Nanobody mutations against the Hpt domain-containing protein of Aureimonas ureilytica

The binder, a 124-residue nanobody, covered a largely helical surface of the Hpt domain-containing protein from Aureimonas ureilytica, where aliphatic side chains lie among small and polar residues. All structures and effects described here are unverified predictions from a structural model.

Target: MKMSSCSQDLPVFDRTILLTNCGGDETLVGEIEGLLLAQLSVARRSLREVAPDERMGIAHALKGTARSCGALRLGDLAARLEGEPEAEENVASVTEAILSLEETLRADLACVTGAG

Starting nanobody: QVQLQESGGGLVQAGGSLRLSCAASGRTSDIETVGWFRQAPGKEREFVAAISWSEGGTYDADSVKGRFAISRDNAKNTVYLQMNSLKPEDTAVYYCAALVRVSLGGRDEARIYWGQGTQVTVSS

The two are predicted to dock like this:
């Protein structure tokens, strides 16, 4: 069957969602981005090490945080992993989405500093 | 909800070291990440370092890499910032902050809770 195109259509990072949730405060956006980077690095490493039933908890947390911060692709892939935690393809997809988000957040943080 | 109290600031000569503490209380099970930020007079608050509350992974700002190290003590609900090789440019009020995931009306939200700040002054 076809690979779902819904996740591929979602942005890695919709900065507008995060900025809106921060009340338009650019400084607060950068603060959340920095804190999120630590959470993402741990989640990526943990997914490699834990059993499938522990993946559900990690996926649930990632789904909520990602959607709150505008990381809609990761949020959707995390929801898929939560629903099918034994599927290794879902672990790989979430891991790749985390790496893409980390790269995007690091670039956004550098851009915010450079734009100042 | 979550309360944070910083301590350990003070006056130190350039090249010296300080260790800051951030003690968390309240609904600490909801904390995802704790981090340190700093703000010098007349400047914007800037990110310094963060640590995952439960798992211990870290992320440091480029300006402090190799000089500052963030860590935590699970038994004390406390996060530390070890600051070495201090420079006058590190002079600032240091704040700890917690990123907390909150479920409201079936939606998850991320919120930041802040401590009161602790002054670090690095003399030439």

Numbering runs sequentially along each chain and follows no antibody scheme. At the start, the binder's CDR3 reached target L28, E31, I32, L35, G64 and S68, while CDR2 lay against target L35, L37, A38 and V42. CDR1 and several framework residues added contacts between target E31 and Q39. Each step mutated the best design so far, called the parent, and was compared with it.

Step 1. Y59→I was predicted to harm binding. In CDR2, the tyrosine had rested against target L37 and A38, and the isoleucine variant could not be placed on the target with confidence. A shorter, branched side chain may have covered that patch less well. The starting design remained the parent.

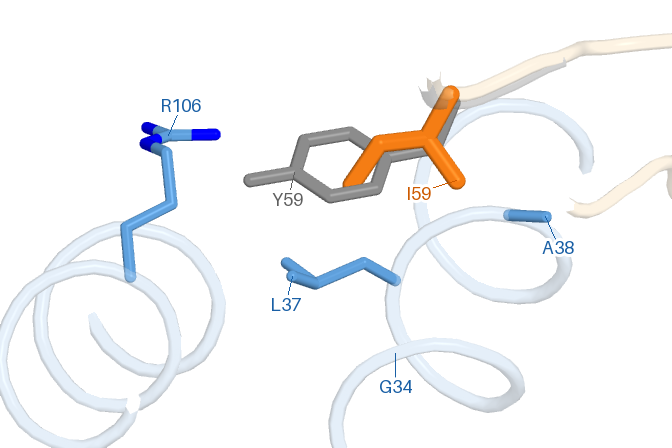
Y59→I laid onto the parent's pose near target G34, L37 and A38, with the old side chain gray, the new one orange and target residues blue. Each close-up shows one of several predicted models, with close polar atoms joined by dashes; some don't hold up in repeat predictions, and the text doesn't count them.

Step 2. With G56→D + G57→K, the binder was expected to hold the target less tightly. Of these CDR2 glycines, G56 had made no consistent contact and G57 had only grazed target V42. The variant had no reliable pose and was dropped. Replacing both glycines may have restricted the loop's shape, though neither mutation could be blamed separately.

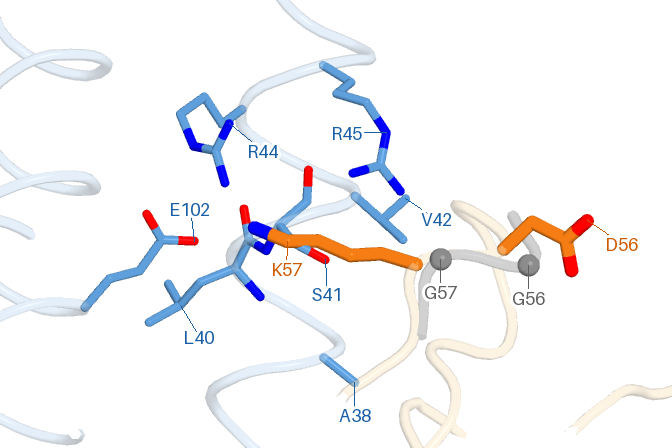
G56→D + G57→K laid onto the parent's pose near target S41, V42, R44 and R45.

Step 3. Weaker binding was computed for A97→I + D108→Q. In CDR3, A97 had lightly touched target L35, and D108 had made a backbone hydrogen bond to target S68. No dependable complex emerged, so it was unclear whether the added bulk at 97 or the longer, neutral side chain at 108 was responsible. Neither was kept.

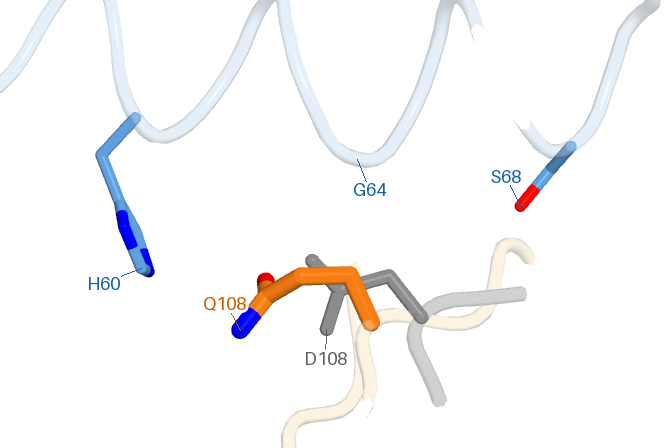
D108→Q with target H60, G64 and S68.

Step 4. In predicted binding, E55→D was a setback from the parent. This CDR2 glutamate had lain against target V42. Aspartate kept the charge but was one methylene shorter, and the binder's placement became uncertain. Charge alone was evidently not enough to preserve this arrangement, and the glutamate stayed.

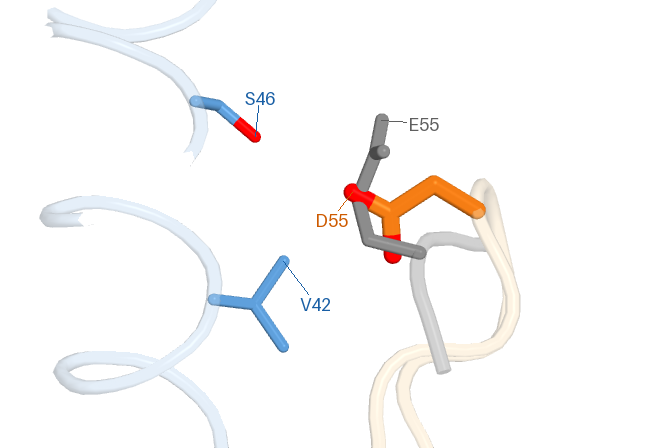
E55→D with target V42 and S46.

Step 5. G57→S + R101→I was modelled as detrimental to binding. Binder G57 had been at the edge of target V42, and R101 in CDR3 had leaned on target G64. The variant did not settle into a trustworthy pose and was discarded. Either the lost glycine or the branching close to the backbone at 101 could have been at fault.

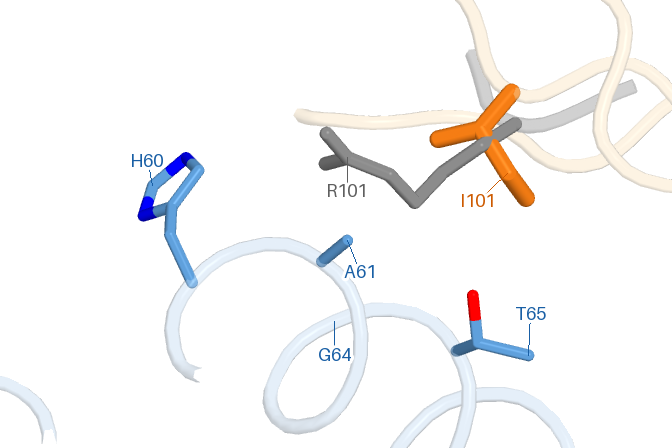
R101→I laid onto the parent's pose near target H60, A61, G64 and T65.

Step 6. Following Y59→D + E109→I, the binder was predicted to bind much more tightly. Where the tyrosine had lain on target L37 and A38, D59 hydrogen-bonded to target S41 and formed a salt bridge with target R45, both natural partners for a carboxylate. In CDR3, E109's backbone hydrogen bond to target S68 gave way to I109 packing against target N21. Binder T33, E55 and A110 also gained contacts with target Q39, G57 and S68, respectively, which suggested that the whole nanobody had shifted. The gain belonged to the pair, and both mutations entered the new parent.

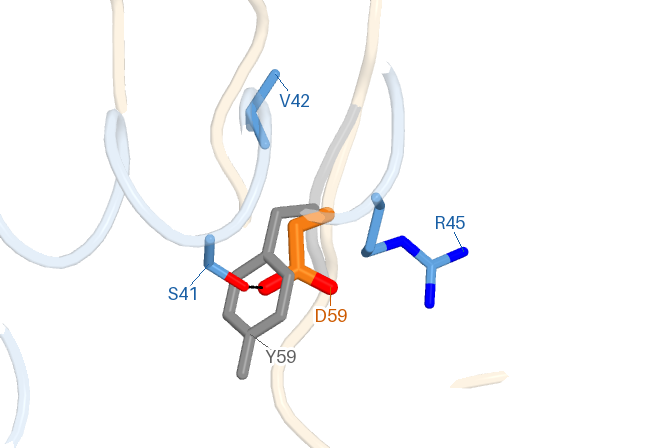
Y59→D with target S41, V42 and R45, the old binder laid onto the new pose.

Step 7. The computed result for A98→I was much weaker binding. At the base of CDR3, alanine and isoleucine alike made only glancing contact with target L35, so the contacts did not explain the loss. The larger side chain may have disturbed the binder's own packing, and it was not retained.

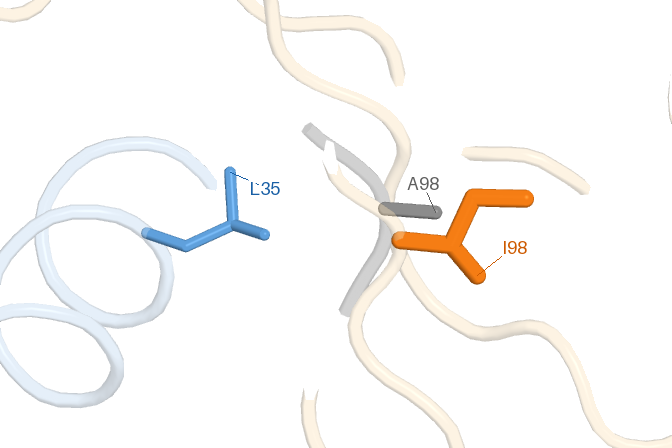
A98→I with target L35.

Step 8. In terms of modelled binding, G57→E fell far behind the parent. The binder's glycine had skimmed target V42 and S46, and glutamate left no credible pose. Lysine and serine had also fared poorly here, though each came with a second mutation. The CDR2 loop probably needed glycine's flexibility or small size, so G57 stayed.

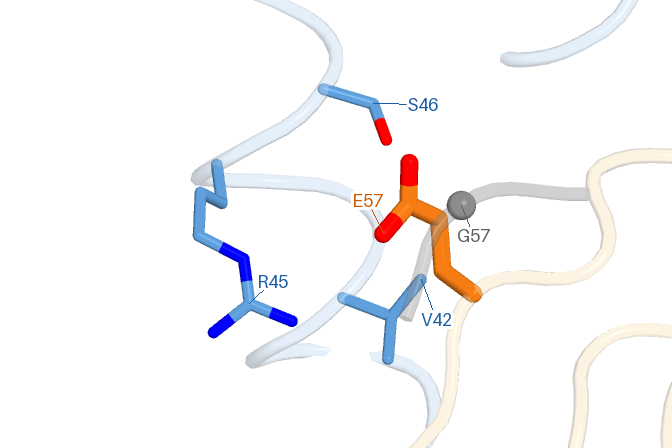
Binder G57→E with target V42, R45 and S46.

Step 9. L99→I was predicted to be very damaging to binding. This CDR3 leucine had packed against target L35, whereas the isoleucine variant could not be positioned reliably and was rejected. Since the two residues are isomers, shape was the likely cause: isoleucine branches nearer the backbone and may have fitted this hydrophobic patch poorly.

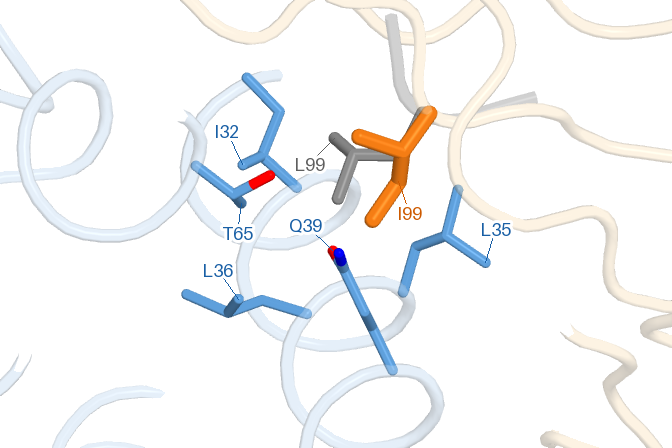
L99→I with target I32, L35, L36, Q39 and T65.

Step 10. After R101→L, the binder was expected to grip the target more tightly. Arginine had contacted target G64, while leucine covered both G64 and T65. Elsewhere, binder T58 gained a backbone hydrogen bond to target R45, and binder A110 left target S68. A compact nonpolar side chain plausibly suited the shallow surface formed by glycine and threonine. Isoleucine had not helped in step 5, but it differed in shape and came with another mutation in another parent. L101 was carried forward.

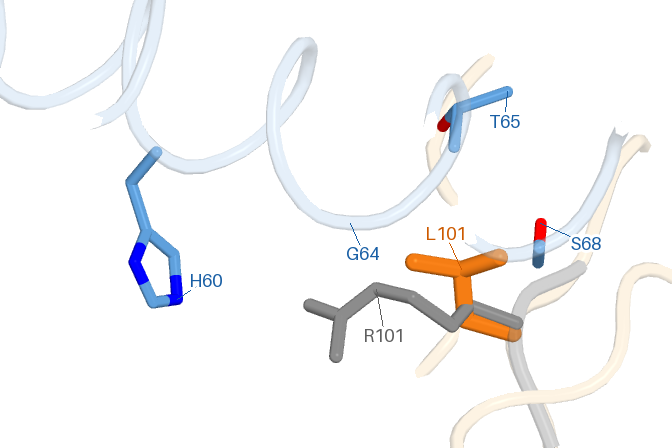
R101→L with target H60, G64, T65 and S68.

Step 11. Essentially unaltered binding was computed for E55→T + D108→N. Binder E55 had touched target G57 and I58, and threonine kept only I58. At binder position 108, faint contacts with target G64 and S68 dwindled to S68 alone. Neither negative charge appeared essential in this pose, although offsetting effects could not be excluded. The parent was unchanged.

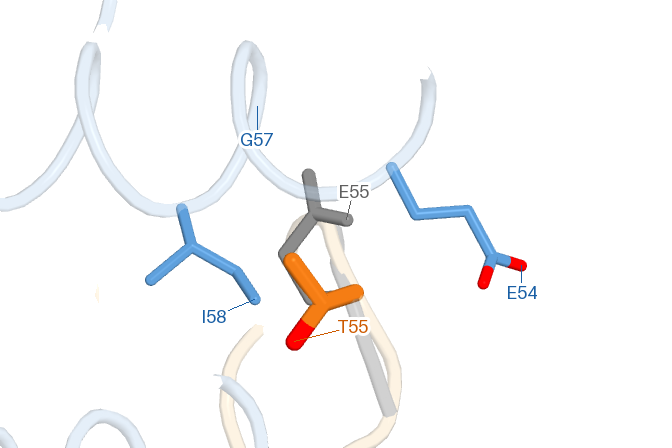
E55→T with target E54, G57 and I58.

Step 12. For predicted binding, T58→L was a large move backward. The backbone hydrogen bond from this CDR2 position to target R45 disappeared, and leucine merely brushed target V42. Binder D59 also lost its hydrogen bond to target S41, while binder T33 and E55 lost target Q39 and G57. Because the original bond used the backbone, the larger side chain probably acted by displacing the loop. Threonine was retained.

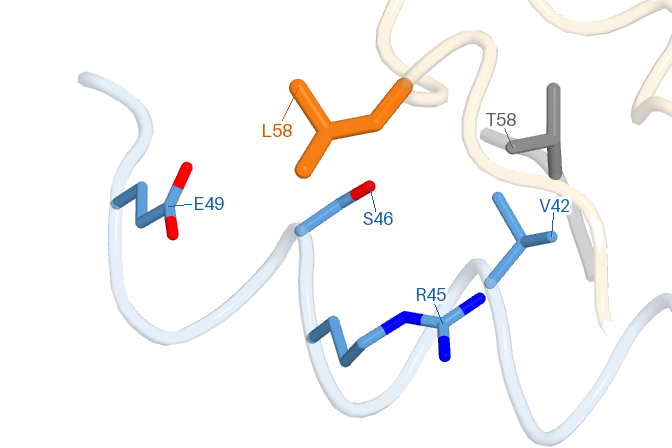
T58→L with target V42, R45, S46 and E49, the old binder laid onto the new pose.

Step 13. I112→V was modelled as beneficial to binding. In CDR3, valine kept isoleucine's contacts with target E31, I32 and L35, while binder A97 came to pack against target L35 and binder A110 against target I32. Trimming one carbon may have let the loop sit closer to the helix without losing its nonpolar character. This variant became the parent.

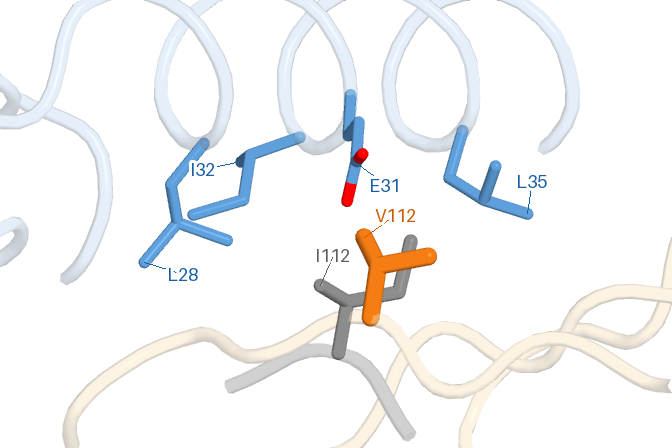
I112→V with target L28, E31, I32 and L35.

Step 14. With S52→K + R111→F, the binder was predicted to bind far less tightly. S52 in CDR2 had scarcely reached target V42. R111 in CDR3 had hydrogen-bonded to the backbone of target N21 and lain along target L28. The variant gave no convincing complex and was set aside. Phenylalanine's side chain cannot form that bond, and lysine may have crowded CDR2, but the two effects were not separated.

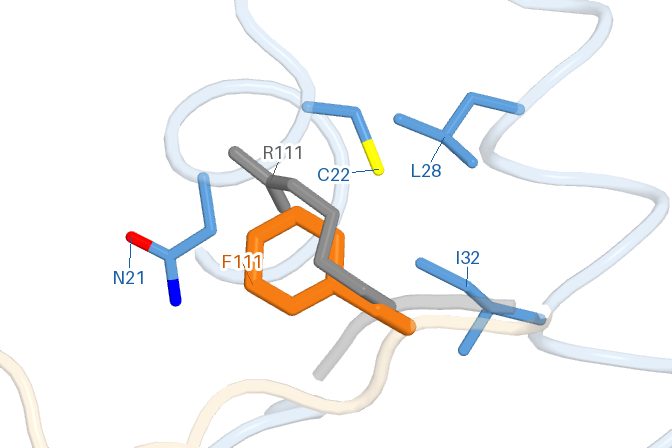
R111→F laid onto the parent's pose near target N21, C22, L28 and I32.

Step 15. Much weaker binding was computed for D59→H. Histidine still rested against target S41 and V42 but lost aspartate's hydrogen bond to S41, and framework W114 of the binder lost its hydrogen bond to target E31. Filling the space was apparently not enough. A small, negatively charged acceptor seemed better suited here, in keeping with the results for tyrosine and isoleucine, and D59 was kept.

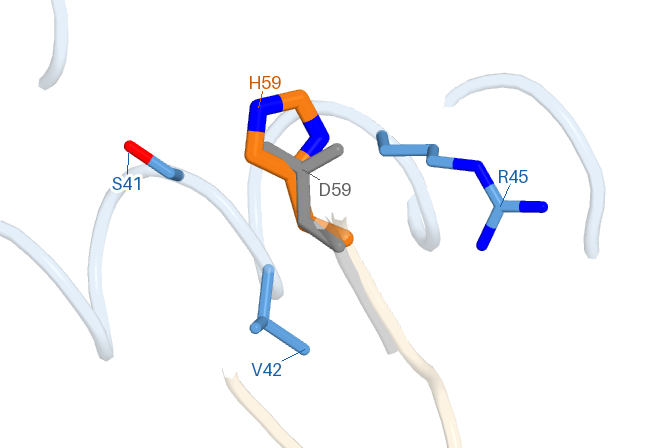
D59→H with target S41, V42 and R45.

Step 16. In expected binding, T33→H + D108→N was a large retreat from the parent. T33 in CDR1 had packed against target Q39, while D108 had only a faint contact with target S68. No reliable pose was found, and the pair was dropped. D108→N had been part of the neutral pair in step 11, making the bulkier histidine the likelier cause, though it was never tested alone.

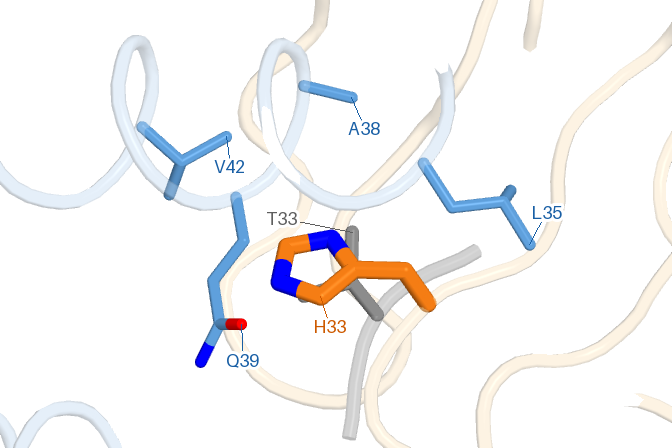
T33→H with target L35, A38, Q39 and V42.

The best design overall came from step 13 and carried Y59→D + R101→L + E109→I + I112→V. It was predicted to bind far better than the starting nanobody, with a confidently modelled interface.

Final nanobody: QVQLQESGGGLVQAGGSLRLSCAASGRTSDIETVGWFRQAPGKEREFVAAISWSEGGTDDADSVKGRFAISRDNAKNTVYLQMNSLKPEDTAVYYCAALVLVSLGGRDIARVYWGQGTQVTVSS

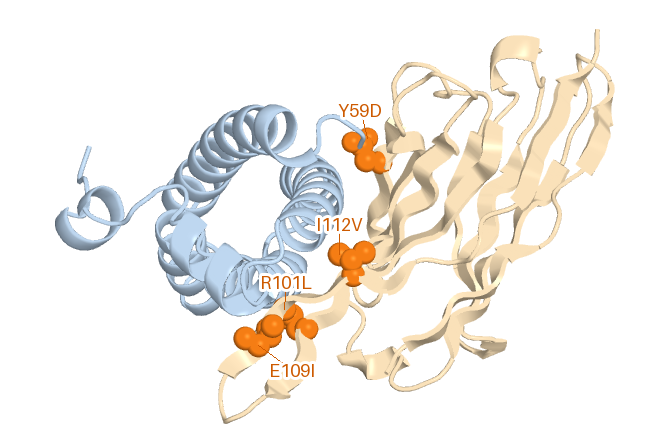
The whole final complex, with the target pale blue, the binder pale orange and side chains that differ from the start as orange spheres.

The predictions favored a closely fitted hydrophobic centre around target I32 and L35, covered by binder F37, A97, L99, A110, V112 and W114, with binder F47 on target A38. Shape mattered, with leucine preferred at binder position 99 and valine at 112, both over isoleucine. They also favored leucine at 101 over target G64 and T65. Binder I109 lay against target N21, though its benefit was seen only together with D59.

Around that centre, the favored design had aspartate at 59 to hydrogen-bond with target S41, and threonine at 58, whose backbone bonded to target R45. Binder R111 bonded to the backbone of target N21, and binder W114 to target E31. Positions 55 and 108 tolerated a pair of neutral polar replacements in the later pose. The predictions argued against replacing binder G57, putting histidine at 59, or adding bulk at 58 and 98, and less certainly at 33.